# Mutating a nanobody against ThiS

The target is the bacterial sulfur carrier protein ThiS: MIALQVNGRRVELAGPTPLIAYLETLGVSPRAVAVEHNGVIIDRSHYEEAELDEGDVVEIVRMVGGG

The starting binder is a nanobody, numbered sequentially along its chain: EVQLQASGGGLVQAGGSLRLSCAASRSIENIIYRGWYRQAPGKQRELVASIFRSGSIDYPDSVKGRFAISRDNAENTVYLQMNSLKPEDTAVYYCNTVTSSLDDFWGQGTQVTVSS

In silico complex, binder last:
Amino acid sequence: MIALQVNGRRVELAGPTPLIAYLETLGVSPRAVAVEHNGVIIDRSHYEEAELDEGDVVEIVRMVGGG
Amino acid sequence: EVQLQASGGGLVQAGGSLRLSCAASRSIENIIYRGWYRQAPGKQRELVASIFRSGSIDYPDSVKGRFAISRDNAENTVYLQMNSLKPEDTAVYYCNTVTSSLDDFWGQGTQVTVSS
Repeated sequence: MIALQVNGRRVELAGPTPLIAYLETLGVSPRAVAVEHNGVIIDRSHYEEAELDEGDVVEIVRMVGGG
Repeated sequence: EVQLQASGGGLVQAGGSLRLSCAASRSIENIIYRGWYRQAPGKQRELVASIFRSGSIDYPDSVKGRFAISRDNAENTVYLQMNSLKPEDTAVYYCNTVTSSLDDFWGQGTQVTVSS
């Protein structure tokens, strides 16, 4: 079990989790979001390399083109 | 209920500058993200500036080096400084605020028109 913060809320995961896998559990396309991981905006080309772990602070926002 | 108001648009000649402001009708708590978007007629809305709670900022290549997002925490206001404006920057500009509870607030747009 790991605990982290996502969008200011405490989240528990079974263990270290690839960012892409986590986004899939949220039902969002990686191309449709902006992600800040521990104070660093992650370039979309690096999403596949990113992993969420204990104590992380993650902000995930949907980039809306219409609305 | 919170409303965002974007202002500061107008007509400007190419090479000129404008400063947009976005203010909320009342305080918004637990903001995690603010963004500026634009939409030209017949086109999709596109992002032009992002600022996260931590202060991290991002811009698309089309405006990088010309636009600057900033915020005033005391006034609960976000700004977009637009320099070296081009006719292709002509659009309605919108501001957006997202909270930790994923409430997503949008402002009324402000028209920016850049003449050659």

All structures and outcomes here are computational predictions, not assay measurements.

## Candidate 1: S56R and S100E

The S56R/S100E variant shows greatly reduced predicted binding. In the starting design, binder Ser56 in CDR2 hydrogen-bonds to target Glu36 and the Gly39 backbone while resting against Ile41. Binder Ser100 in CDR3 only grazes the target. The variant has no reliable pose, but arginine may be too long to replace serine's short-range bonds. The starting design stays the running best.

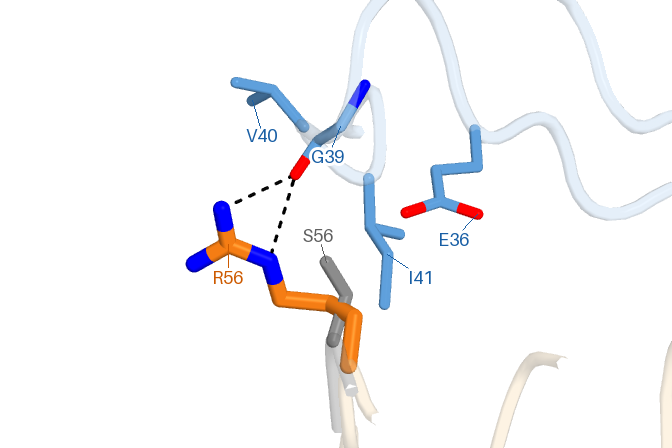
S56R near target Glu36, Gly39 and Ile41, with the old side chain gray, the new one orange and target residues blue. These views use one predicted model apiece and draw its polar contacts as dashes; only those that persist from model to model count as bonds in the text.

## Candidate 2: I32S and S56W

Given I32S and S56W, the binder is expected to bind much worse. Binder Ile32 in CDR1 lies against target Asn7, Glu59 and Val61. Serine offers less nonpolar surface there, while tryptophan puts a large ring in place of the Ser56 hydroxyl. Either could explain why the complex becomes uncertain, and neither is kept.

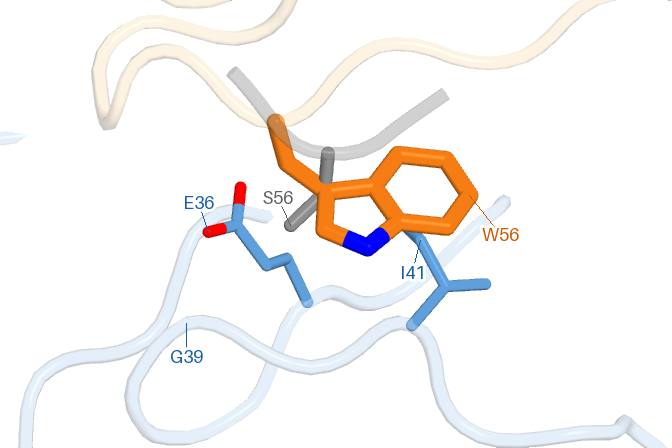
S56W near target Glu36, Gly39 and Ile41.

## Candidate 3: F52R and S54H

If F52R and S54H are introduced, predicted binding weakens sharply. In CDR2, binder Phe52 covers target Glu36, Ile41, Glu59 and Val61, and binder Ser54 hydrogen-bonds to Glu36. Arginine might seem suited to the glutamates, yet no dependable pose emerges. Losing the ring or the small hydrogen-bond donor may outweigh any charge attraction.

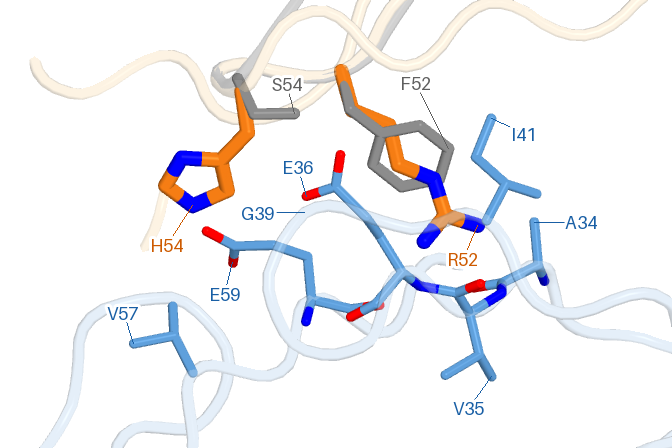
F52R and S54H, overlaid on the earlier pose, near target Glu36, Ile41 and Glu59.

## Candidate 4: Y33F and F52N

Placed in the running best, Y33F and F52N seem strongly unfavorable to modelled binding. Binder Tyr33 in CDR1 sits against target Val61, and phenylalanine preserves its ring. Asparagine is the more drastic change, leaving a small polar group where binder Phe52 meets hydrophobic side chains. It is the likelier cause, though the variant cannot be placed with confidence.

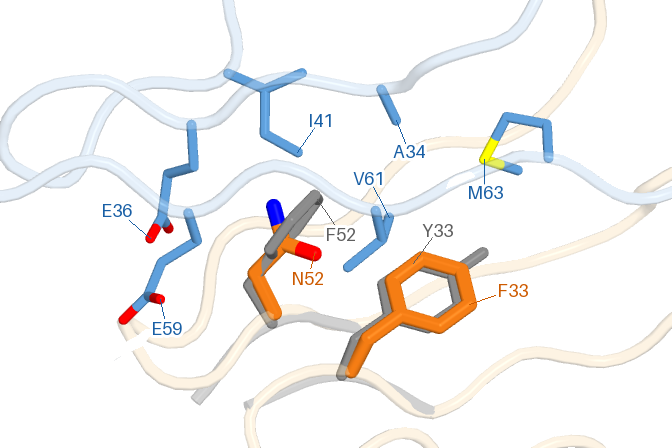
Y33F and F52N, overlaid on the earlier pose, near target Ile41, Val61 and Met63.

## Candidate 5: F52I and S56G

The predicted effect of F52I and S56G is severely detrimental. Isoleucine keeps binder position 52 hydrophobic but lacks a flat face, and glycine removes the binder side chain that reaches target Glu36 and Gly39. The binding mode is unresolved, so shape and lost hydrogen bonding both remain possible explanations.

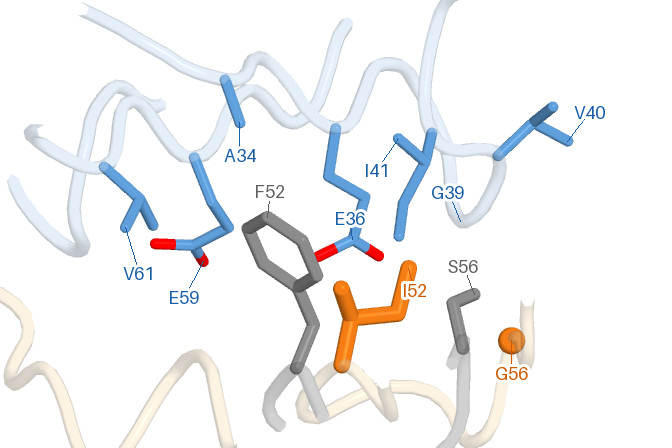
F52I and S56G near target Glu36, Gly39, Ile41 and Val61.

## Candidate 6: Y33D and R53I

In silico, the Y33D/R53I variant's predicted affinity falls far below the running best's. Binder Arg53 in CDR2 forms a salt bridge with target Glu59, which isoleucine cannot do. Aspartate replaces the binder ring on target Val61 with a charge. No trustworthy pose results, and both mutations plausibly suit this partly acidic, partly hydrophobic surface poorly.

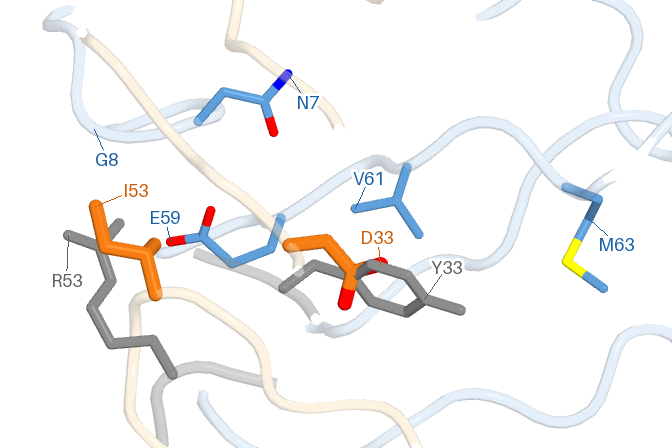
Y33D and R53I near target Glu59, Val61 and Met63.

## Candidate 7: Y33S and S54D

The Y33S/S54D variant shows a large drop in predicted binding. Serine gives up the aromatic cover on target Val61, and aspartate turns the binder's hydrogen-bond donor to target Glu36 into a like charge. Lost packing and repulsion are reasonable inferences, although there is no firm pose to check them against.

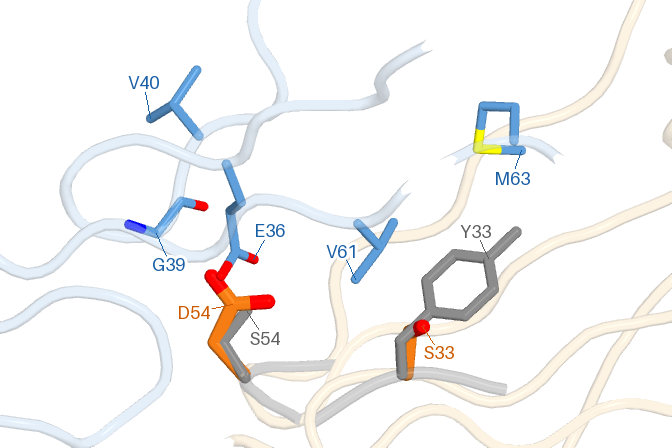
Y33S and S54D, overlaid on the earlier pose, near target Glu36 and Val61.

## Candidate 8: S56P and L102R

With S56P and L102R, the binder is predicted to bind worse. Proline removes the Ser56 hydroxyl and constrains the CDR2 backbone. Binder Leu102 in CDR3 only brushes target Asn7 and Ile60, so it has less to lose. The pose is again doubtful, and the two effects cannot be separated.

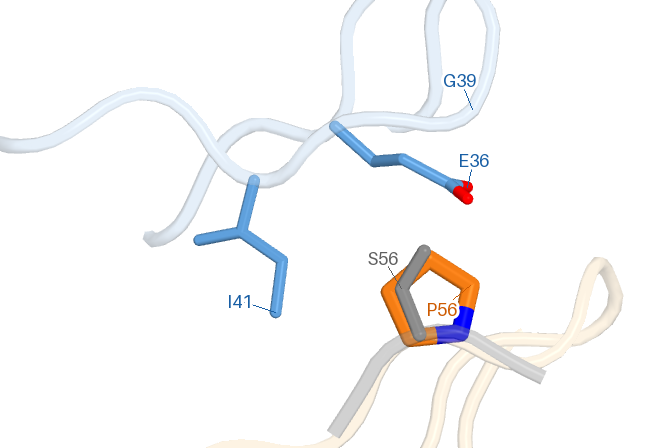
S56P near target Glu36, Gly39 and Ile41.

## Candidate 9: S54L and S56T

Introducing S54L and S56T is predicted to weaken binding greatly. Both binder serines hydrogen-bond to target Glu36. Leucine cannot do so through its side chain, while threonine keeps a hydroxyl but adds a methyl that may crowd the site. With no convincing pose, whether threonine alone would be tolerated remains open.

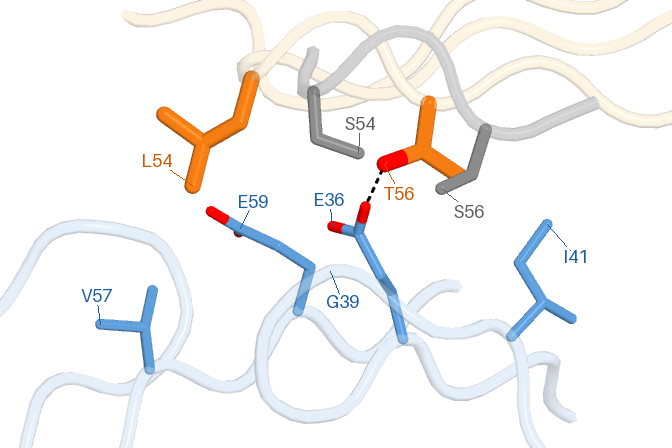
S54L and S56T near target Glu36, Gly39 and Ile41.

## Candidate 10: I32Y and Y33F

I32Y and Y33F appear highly unfavorable to computed binding. Both binder positions contact target Val61 in the running best. Position 33 loses only a hydroxyl, whereas position 32 gains a long aromatic side chain that may not fit among target Asn7, Glu59 and Val61. The variant yields no credible pose to confirm this.

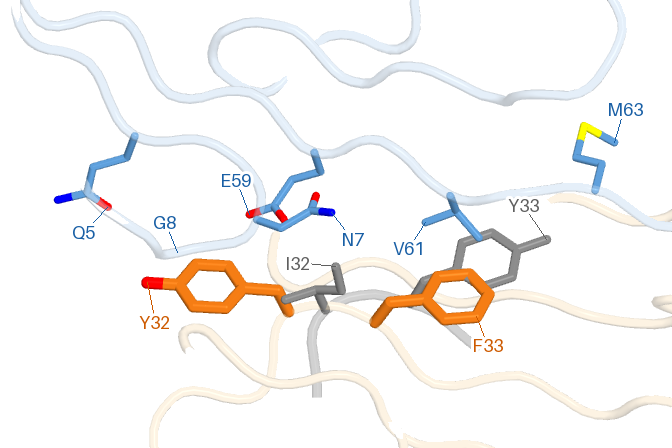
I32Y and Y33F near target Asn7, Glu59 and Val61.

## Candidate 11: D58Y and S100D

The modelled effect of D58Y and S100D is roughly neutral. Binder position 58 in CDR2 only skims target Ile41, as either aspartate or tyrosine. Binder Asp100 gains a backbone hydrogen bond with target Arg9, without evident benefit. These edge positions seem tolerant, and the starting design remains the running best.

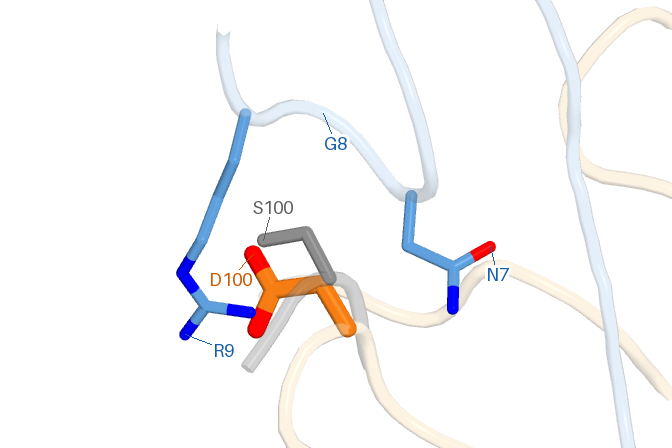
S100D near target Asn7, Gly8 and Arg9.

## Candidate 12: Y33F and F52T

The Y33F/F52T variant's computed affinity declines steeply. Binder position 33 keeps its ring, but threonine is probably too small to span target Glu36, Ile41, Glu59 and Val61 as binder Phe52 does. As with the earlier replacements of Phe52, no secure pose is found.

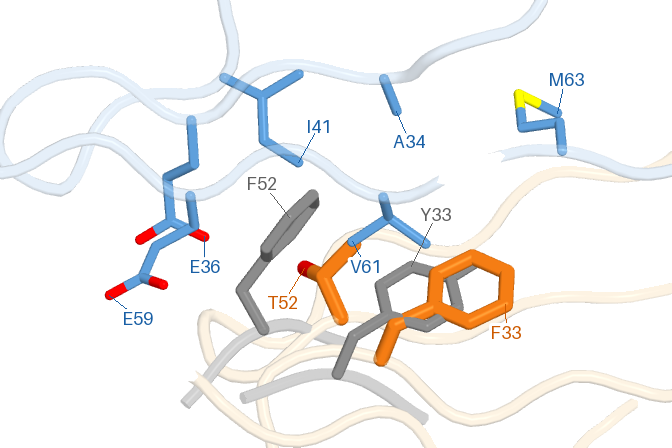
Y33F and F52T near target Glu36, Ile41, Glu59 and Val61.

## Candidate 13: F52L and D104S

The F52L/D104S variant shows much weaker predicted binding, with an unreliable pose. Binder Asp104 in CDR3 has only marginal contact with target Val64, so suspicion falls mainly on position 52. Leucine, like isoleucine, is hydrophobic but not flat, which suggests that this patch needs the shape of phenylalanine.

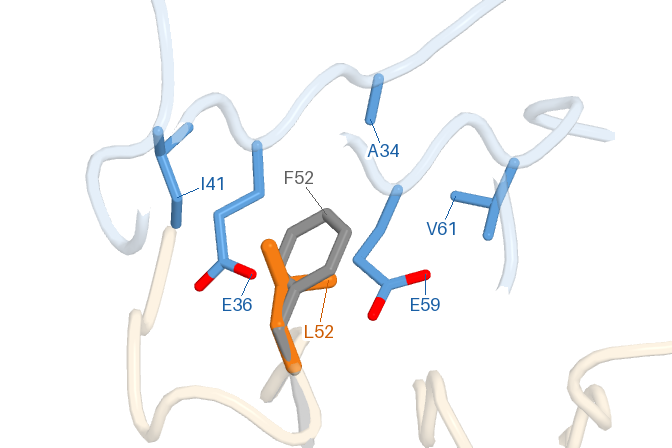
F52L, overlaid on the earlier pose, near target Ala34, Glu36, Ile41 and Val61.

## Candidate 14: S100G and L102P

Given S100G and L102P, the binder is expected to bind better. Binder Gly100 grazes target Asn7 and Arg9 just as serine does, and binder Pro102 has no persistent target contact where leucine had a faint one. The contacts do not explain the gain, though glycine and proline might favor a useful CDR3 shape. Both mutations enter the running best.

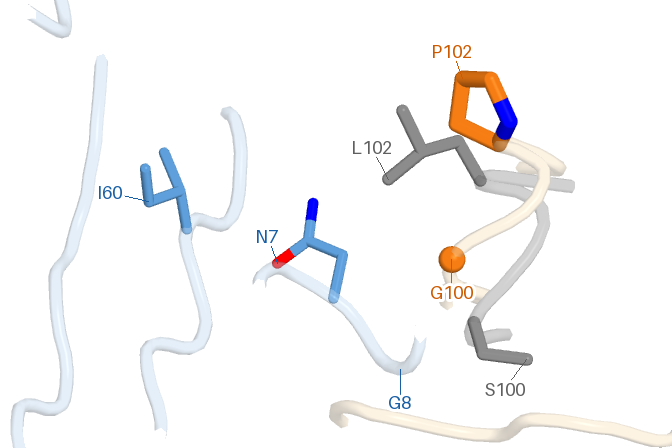
S100G and L102P near target Asn7, Gly8 and Ile60.

## Candidate 15: S56V and I57V

If S56V and I57V are introduced, modelled binding weakens. Binder Val56 still rests on target Ile41 but loses the hydrogen bonds to Glu36 and Gly39. Binder position 57 gives up its light touch on Ile41, and binder Phe52 no longer packs against target Glu59. Packing alone seems a poor substitute for the Ser56 hydroxyl, and the pair is dropped.

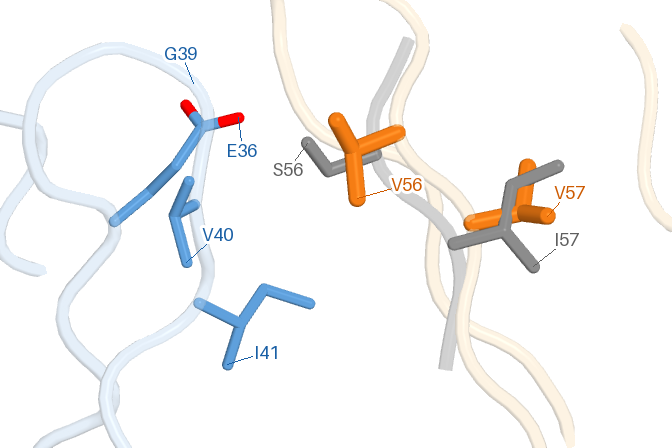
S56V and I57V near target Glu36, Gly39 and Ile41.

## Candidate 16: Y33F and G100A

In the running best, Y33F and G100A seem inconsequential for predicted binding. Binder Phe33 lies on target Val61 as tyrosine does, and binder Ala100 adds a backbone hydrogen bond with target Arg9. The tyrosine hydroxyl looks dispensable, suggesting that the earlier losses involving Y33F come from its partner mutations. The running best is unchanged.

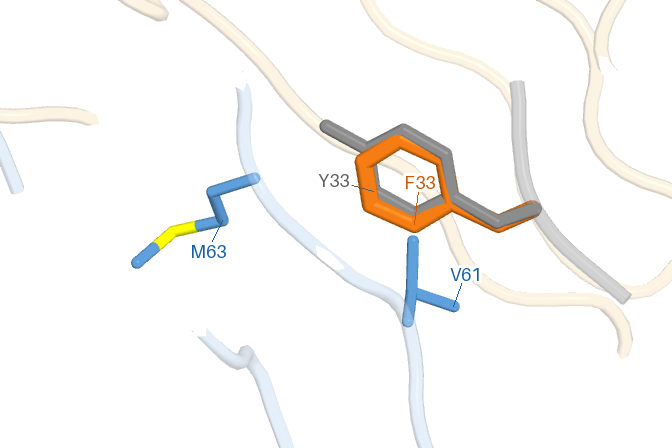
Y33F near target Val61 and Met63.

## Candidate 17: S54G and I57L

The computed effect of S54G and I57L is favorable. Binder Gly54 replaces the serine's hydrogen bond to target Glu36 with a backbone one, and the backbones of binder Gly55 and Ser56 join in. Binder Arg53 now packs against target Glu59 as Phe52 loses that contact, while binder Leu57 remains peripheral to target Ile41. Glycine may let the loop cradle the carboxylate, but neither mutation is tested alone. Both are carried forward.

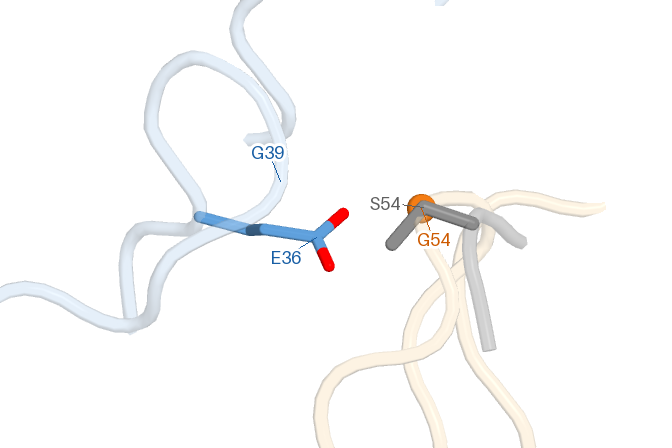
S54G near target Glu36 and Gly39.

## Candidate 18: F52Y and G54N

In silico, the F52Y/G54N variant's modelled affinity drops far below the running best's. Binder Phe52 at this point sits against target Ala34, Glu36, Ile41 and Val61, where an added hydroxyl may not fit. Asparagine could disturb the backbone bond from binder Gly54 to Glu36. The pose is too uncertain to tell, and neither mutation is kept.

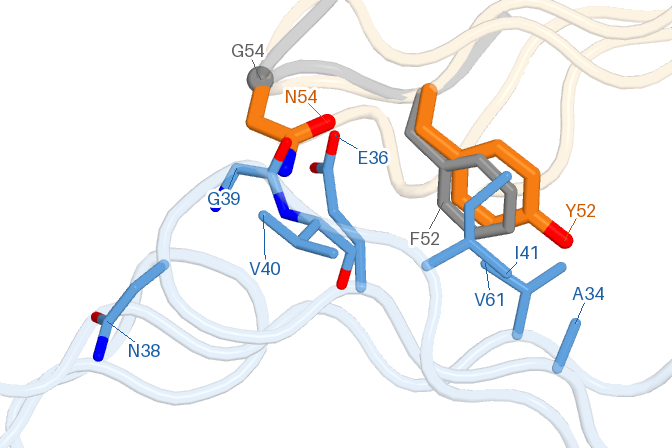
F52Y and G54N, overlaid on the earlier pose, near target Ala34, Glu36 and Ile41.

## Candidate 19: Y33W and G54S

The Y33W/G54S variant shows improved predicted binding. Binder Trp33 covers target Val61 and Met63, as tyrosine does in the running best, but with a larger ring. Restored Ser54 hydrogen-bonds to target Glu36, while the backbone bonds from binder Gly55 and Ser56 disappear. Binder Phe52 takes back the packing on target Glu59 from Arg53, and binder framework Tyr37 gains packing and a hydrogen bond to the backbone of target Val64. Broader hydrophobic cover may contribute, although tryptophan's effect is not isolated. Both mutations are kept.

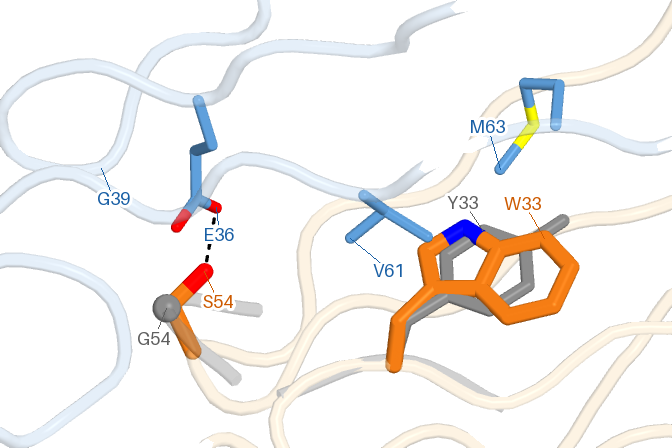
Y33W and G54S near target Glu36, Val61 and Met63.

## The final design

Candidate 19 is the best overall. It differs from the start by Y33W, I57L, S100G and L102P, has a confidently modelled interface, and is predicted to bind far better.

Its sequence is: EVQLQASGGGLVQAGGSLRLSCAASRSIENIIWRGWYRQAPGKQRELVASIFRSGSLDYPDSVKGRFAISRDNAENTVYLQMNSLKPEDTAVYYCNTVTGSPDDFWGQGTQVTVSS

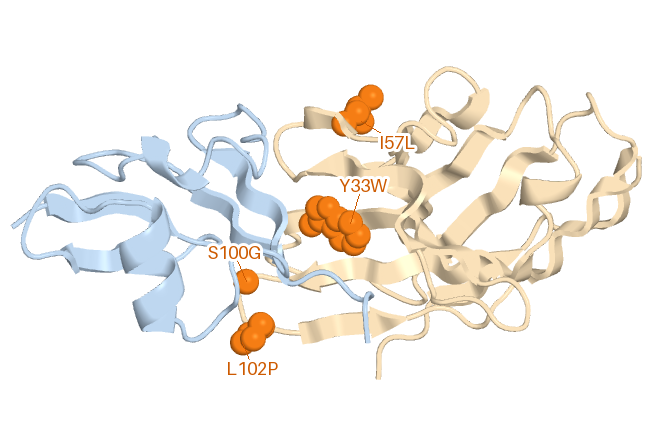
The final complex, with the target pale blue, the binder pale orange and side chains that differ from the start as orange spheres.

## What ThiS wants from a binder

The predictions favor hydrophobic cover over the target's strands. Binder Phe52 lies across target Ala34, Glu36, Ile41 and Glu59, and every candidate replacing it fares far worse, though always alongside another mutation. Target Val61 is covered by binder Ile32, Val98 and an aromatic residue at position 33, with tryptophan in the best design. Binder framework residues Tyr37 and Trp106 extend the cover to target Val64.

The target's glutamates appear to need well-placed polar partners. Glu59 pairs with binder Arg53. Glu36 favors serine at binder position 56, which also reaches the target's Gly39 backbone, and serine or glycine at position 54.

The predictions argue against bulky or acidic residues at binder position 54, replacing Phe52 or Ser56, and removing the ring at position 33. More cautiously, they favor keeping Ile32 and Arg53. Peripheral binder positions 57, 58, 100 and 102 offer more room for change, though an extra hydrogen bond there need not improve predicted binding.